Biochemist: The target is a NUDIX hydrolase from Eubacteriales, possibly one domain of it: MVHVWIRNSKGEYLISQRSANRPTYPLMWECVGGSVVKGEDSLLGAIREAKEEVGVDLMPENGQVLFTKTRKIIEGKIFNDIMDVWLFEYDGEVDLGNATTDEVAQVAWMDRKQIKELFDADMFVDTLEYFFTEVDKKC

The starting design is a 74-residue minibinder: PRWEREFERRLDRLLAGVEGDPRLRAVLRMLFERKRRKLRGYADIDLVIYHMSLAIRAFEPIVARARARRRRRQ

Structure prediction before any mutation:
Amino acid sequence: MVHVWIRNSKGEYLISQRSANRPTYPLMWECVGGSVVKGEDSLLGAIREAKEEVGVDLMPENGQVLFTKTRKIIEGKIFNDIMDVWLFEYDGEVDLGNATTDEVAQVAWMDRKQIKELFDADMFVDTLEYFFTEVDKKC
Amino acid sequence: PRWEREFERRLDRLLAGVEGDPRLRAVLRMLFERKRRKLRGYADIDLVIYHMSLAIRAFEPIVARARARRRRRQ
């Protein structure tokens, strides 16, 4: 599993909105993310998910893992899924028409204040609240 | 309560712009109802107005984009 935060030189993050027809979190905003497929490492998975969901071509040299989280025991089973949280720098164009999925309704560049407003509106996926302490480290 | 009727009227006006998209309308109304229920019973009316306004403001670009997409198809 990866979460992929994409930041530009203005300090804004590329945020994607889930389609209205998604069974979970319809219309809510989130970072890029998904499962890593078999035969793929975390970096390749992060780059692939960004291309598929938001149509951007991320460069490996512009990315870093901010932290890794092992998902915990659920219903008495050891859940050994590992989540890497990536940050990529990217100043290129974003054309959702280059995405290969219908799972994303739209994208937008958002700063910390705009993201906070979406959390306060209950329109941001709530498991991403770590953004404020682990991703966007304010001065 | 007056704030509930006021915000429901604002939602209705907003949703009038996307009558041809019943799924979108249904999801936006569900999200509005969830937010309304969460805030019902709060004593601090200024806080309620703030949070409901943020929710409606979050809906506005969603509606605008859906309207633009519909116009392109016509």

Where do they meet?

Structural biologist: Binder helices 2 and 3 cover two neighboring patches. Target P26, L27 and M123 offer a nonpolar surface to binder residues including V27, L31 and I62. Target E117, D120 and D122 form an acidic stretch around A121, met by binder R34, K35, K38, H51 and L54. All structures and effects of substitutions here are computed, not measured.

Biochemist: Each step builds on the best design so far, the incumbent. What does K38R/Y50F/L54F do to the starting design?

Structural biologist: It gives a far poorer predicted binder. Originally, binder K38 forms a salt bridge with target D122, Y50 grazes target D120, and L54 rests against target E117, D120 and A121. The variant cannot be placed reliably. Phenylalanine may crowd position 54, but the three effects are inseparable.

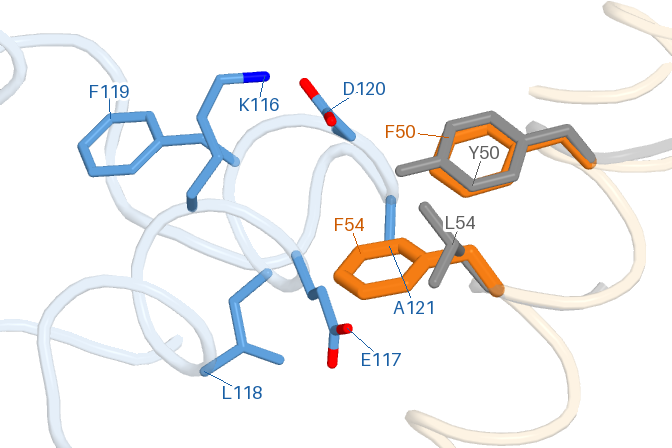
L54F and Y50F overlaid on the earlier pose near target E117, D120 and A121, with old side chains gray, new ones orange and target residues blue. Only one of the repeated predictions is pictured each time, with dashes for its possible hydrogen bonds; the text counts only contacts that most of the models share.

Biochemist: What about V48I?

Structural biologist: The predicted effect is positive, and this becomes the incumbent. Neither side chain at this helix 3 position keeps a steady target contact, so contacts don't explain the gain. Isoleucine's greater helix propensity might contribute.

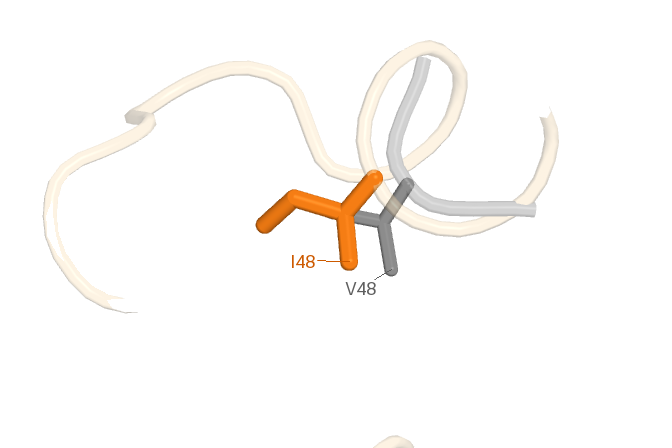
V48I, with no target residue near enough to draw.

Biochemist: With I48 carried forward, how does L28A/R34E/H51Y fare?

Structural biologist: It is a much poorer predicted binder, with no dependable pose. In the incumbent, binder L28 touches target L27, while R34 and H51 hydrogen-bond to the backbones of target D122 and D120, respectively. Glutamate beside an acidic loop plausibly causes repulsion, though the other substitutions may also cost something.

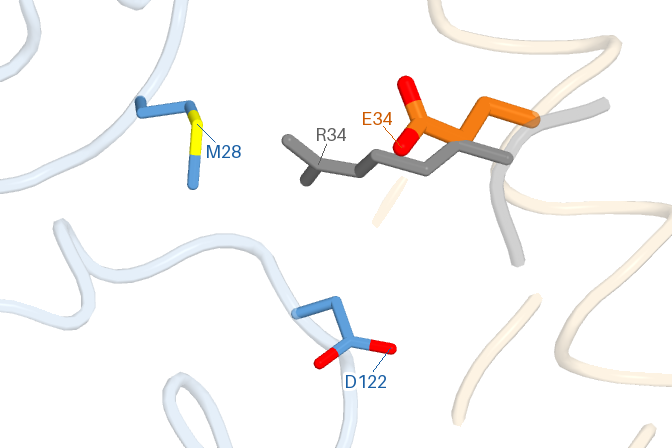
R34E beside target M28 and D122.

Biochemist: And Y50K/L54I/R65V?

Structural biologist: The predicted effect is strongly negative. Beforehand, binder Y50 skims target D120, L54 contacts target D120 and A121, and R65 lies against target Q106 while hydrogen-bonding to the backbone of target A105. The new contacts are uncertain. Two added beta-branched residues could weaken helix 3, but no substitution is isolated.

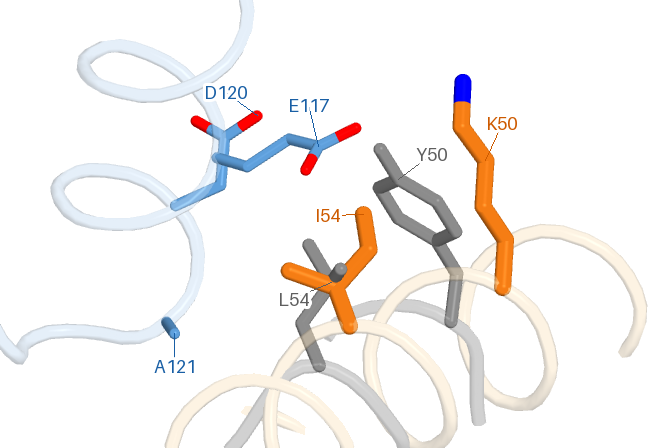
L54I and Y50K near target E117, D120 and A121.

Biochemist: What does L54K do alone?

Structural biologist: It makes a far poorer predicted binder, without a trustworthy placement. Lysine might seem suited to the nearby acids, but the leucine it replaces lies against target A121 as well as D120. I infer that this spot favors nonpolar packing over an extra charge.

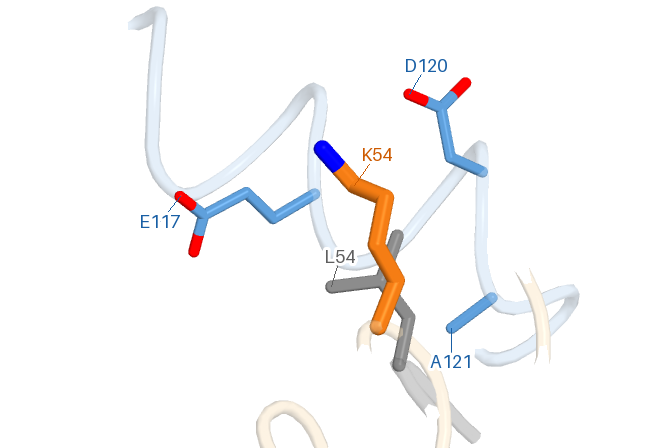
L54K with target E117, D120 and A121.

Biochemist: Further along helix 3, what about A66G?

Structural biologist: There is a large negative predicted effect. Binder A66 has no consistent target contact, and the variant has no reliable pose, so contacts offer no explanation. Glycine's flexibility may destabilize the helix.

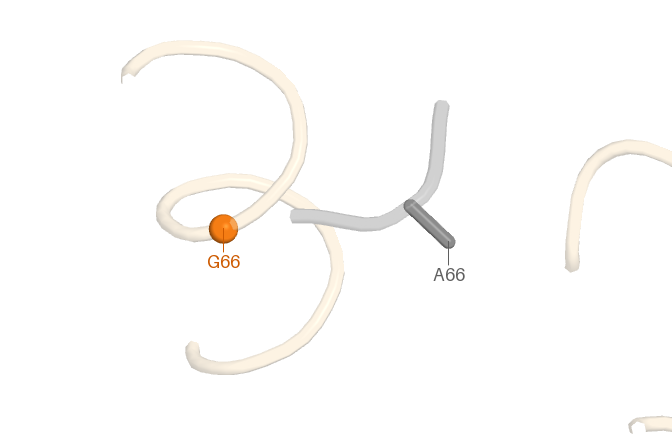
A66G overlaid on the earlier pose, with no target residue close enough to show.

Biochemist: How does A58F compare with the incumbent?

Structural biologist: It is a poorer predicted binder and is not kept. On helix 3, alanine only brushes target L118, A121 and M123, whereas phenylalanine presses against target E117, L118 and A121. Elsewhere, binder R23 loses its contact with target A20, and R65 its hydrogen bond to target A105. The ring may gain local packing at the price of shifting the binder.

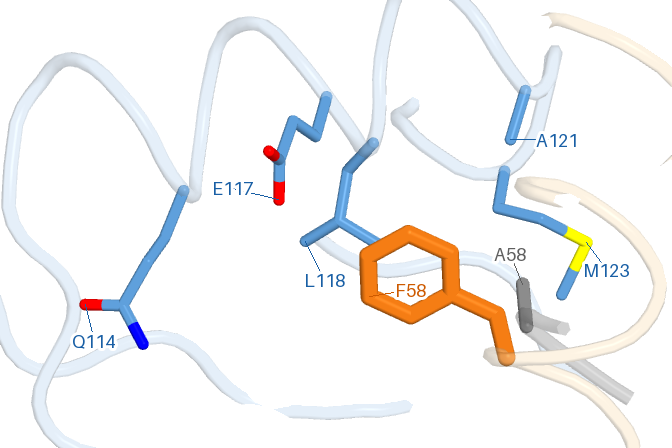
A58F among target E117, L118, A121 and M123.

Biochemist: On helix 2, what happens with L31I?

Structural biologist: The predicted effect is sharply negative. Binder L31 nestles against target L27 and M123; with isoleucine, the binding arrangement becomes uncertain. Both side chains are equally large and nonpolar, which suggests that branching matters, through fit or helix stability.

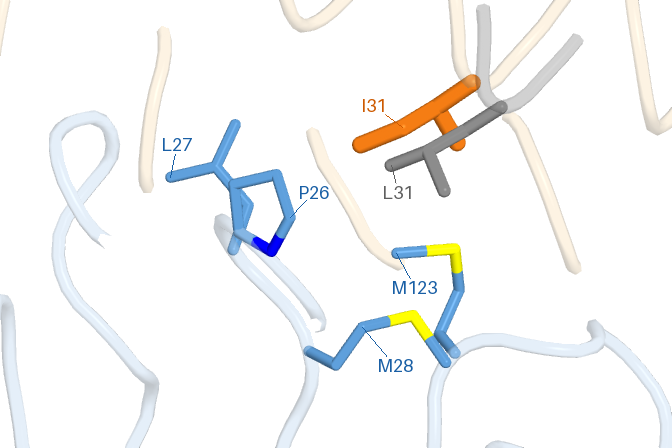
L31I near target P26, L27, M28 and M123.

Biochemist: And A55K?

Structural biologist: That is a much poorer predicted binder, with no convincing pose. Binder A55, on helix 3, lightly touches target A121. There is probably too little room there for a long, charged side chain.

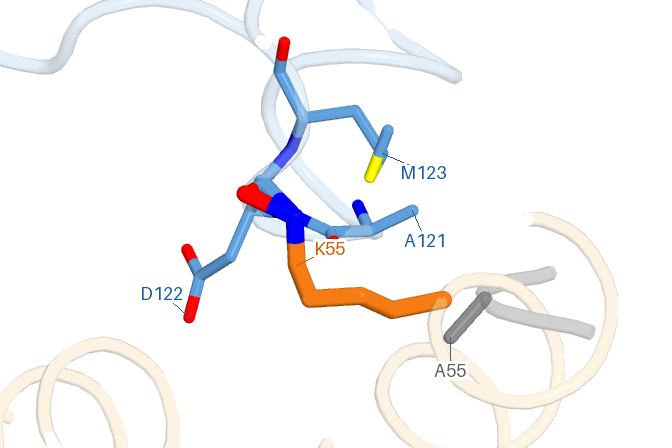
A55K beside target A121, D122 and M123.

Biochemist: What comes of L28F?

Structural biologist: The predicted effect is negative, by a wide margin. Leucine sits against target L27, but phenylalanine hardly reaches it. Binder R23 also loses its packing with target A20, and K35 with target A121. The bulkier ring seems to disturb how helix 2 settles.

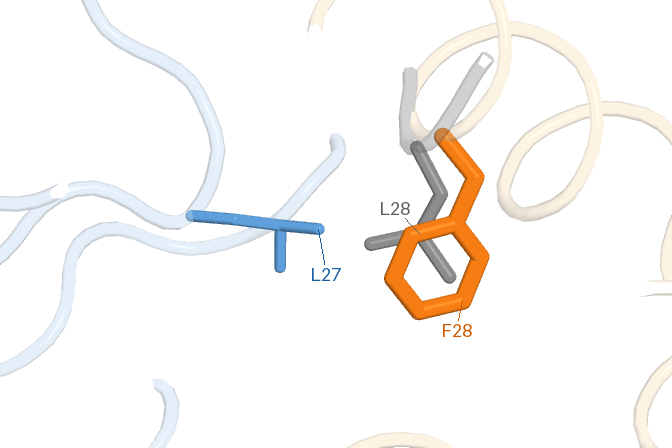
L28F next to target L27.

Biochemist: What about K35A?

Structural biologist: It yields a far poorer predicted binder. From helix 2, K35 hydrogen-bonds to the backbone of target D120, lies along target A121 and D122, and forms a salt bridge with that D122. The variant has no settled placement, plausibly because alanine lacks both the reach and the charge.

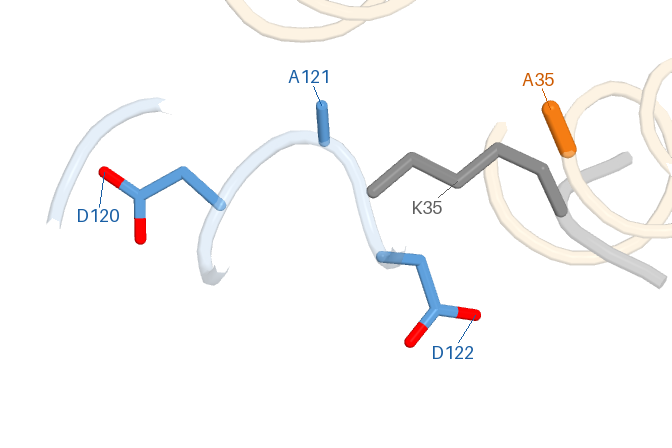
K35A with target D120, A121 and D122.

Biochemist: And K35N at the same position?

Structural biologist: The predicted effect is again strongly negative, and the pose is uncertain. Asparagine can donate hydrogen bonds, but it is short and neutral. Together, these two steps suggest that the target loop favors lysine's length and charge, and that polarity alone is insufficient.

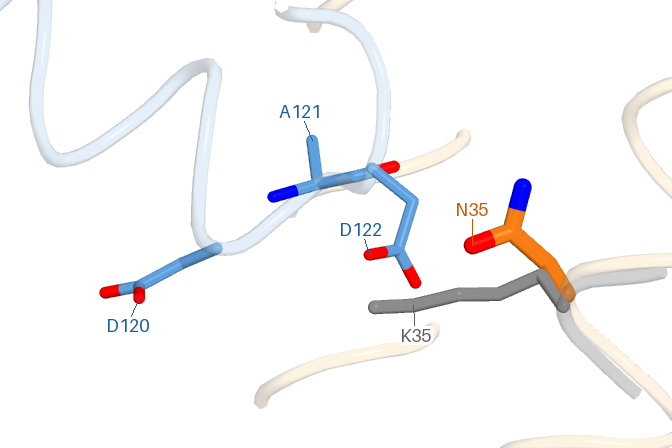
K35N overlaid on the earlier pose beside target D120, A121 and D122.

Biochemist: How does R23Q/P61E/I62R turn out?

Structural biologist: It is a much poorer predicted binder that cannot be positioned reliably. In the incumbent, R23 contacts target A20 and hydrogen-bonds to target N21, P61 has no steady partner, and I62 leans on target Q17 and L27. Placing a charge against that leucine could be costly, but any of the substitutions may contribute.

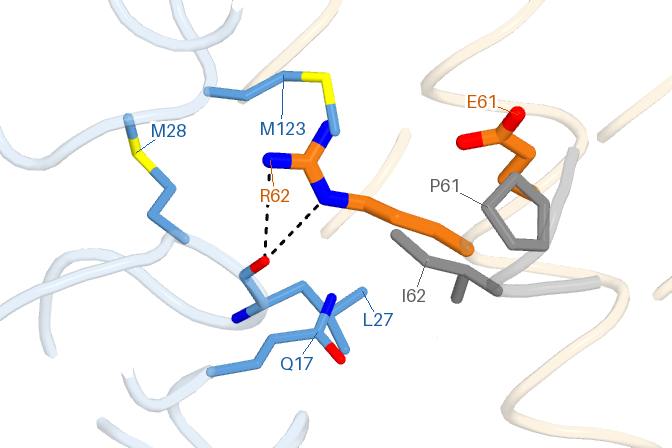
I62R and P61E with target Q17, L27, M28 and M123.

Biochemist: How does H51R/A58F/P61E turn out?

Structural biologist: It is a far better predicted binder and becomes the incumbent. Binder H51's backbone hydrogen bond to target D120 gives way to a salt bridge from R51, despite the like charge of target K116 nearby. F58 replaces alanine's glancing contacts with packing against target E117, L118, A121 and M123. E61, like the proline, has no steady target contact. Elsewhere, binder L31 gains target M28, while binder L24 and L28 lose their packing with target L27, and F59 with target M123.

A58F alone is unfavorable, so context evidently matters. Removing proline might let helix 3 seat the ring better, and arginine may suit the acidic surface, but the gain belongs to the combination.

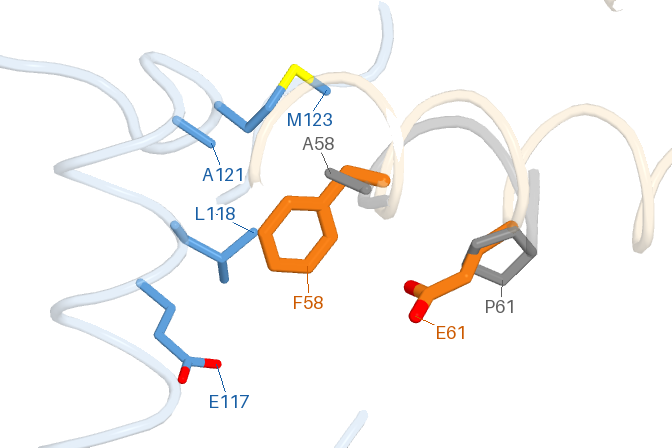
A58F and P61E with target E117, L118, A121 and M123.

Biochemist: With those carried forward, what does L31Y/R34Y/R57H do?

Structural biologist: Its predicted effect is large and negative. Binder L31 contacts target M28 and M123; tyrosine keeps the former, loses the latter, and adds packing and a backbone hydrogen bond with target P26. Binder R34 hydrogen-bonds to the backbone of target D122 and pairs with target D126, whereas Y34 merely rests against that D122. H57 loses R57's salt bridge to target E117. Giving up two charge pairs plausibly outweighs the new contacts, though no effect is isolated.

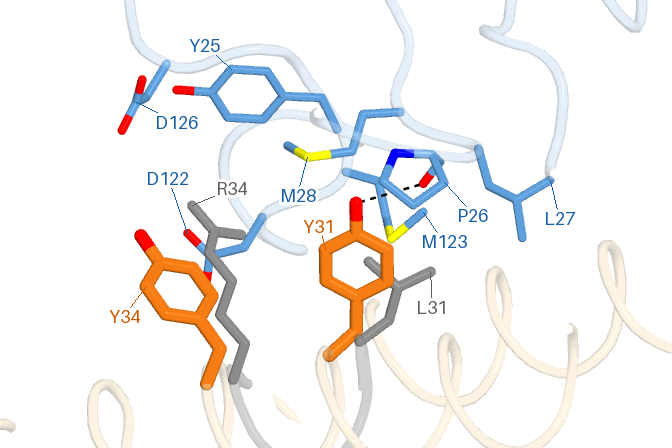
L31Y and R34Y near target P26, M28, D122, M123 and D126.

Biochemist: And L54A/F59L/I62V?

Structural biologist: The result is a far poorer predicted binder, with no dependable pose. In the incumbent, L54 covers target E117, D120 and A121, F59 grazes target M123, and I62 meets target L27. Shrinking all three probably leaves this face of helix 3 underpacked.

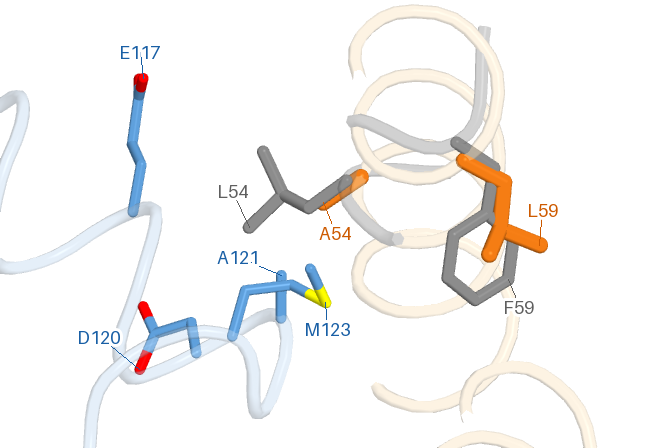
L54A and F59L overlaid on the earlier pose near target E117, D120, A121 and M123.

Biochemist: Which design is best overall?

Structural biologist: The one carrying V48I/H51R/A58F/P61E, a far better predicted binder than the start, with a confidently modelled interface. Its sequence is: PRWEREFERRLDRLLAGVEGDPRLRAVLRMLFERKRRKLRGYADIDLIIYRMSLAIRFFEEIVARARARRRRRQ

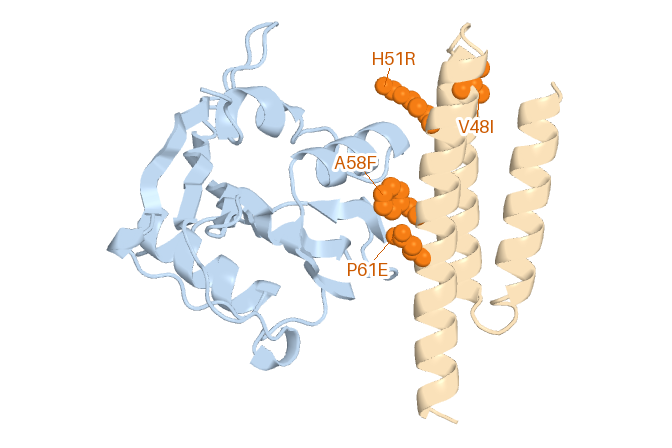
The final complex, with the target pale blue, the binder pale orange and side chains that differ from the start as orange spheres.

Biochemist: So what does this target want from a binder?

Structural biologist: The predictions favor long, positive side chains facing its acids: binder K35 and K38 at target D122, R34 at target D126, R51 at target D120, and R57 at target E117. Of these, K35 has the most direct support.

They also favor well-fitted nonpolar packing: binder L31 against target M28 and M123, L54 against target A121, and V27 and I62 against target L27. Binder F58 packs beside target L118, but is favored only in the company of R51 and E61. In the binder's supporting positions, they prefer I48, L28, a small A55 and a helix-friendly A66.

They argue against lysine at binder position 54 or 55 despite the nearby acids, a short neutral residue at 35, isoleucine at 31, phenylalanine at 28, glycine at 66, and trimming several nonpolar side chains of helix 3 at once.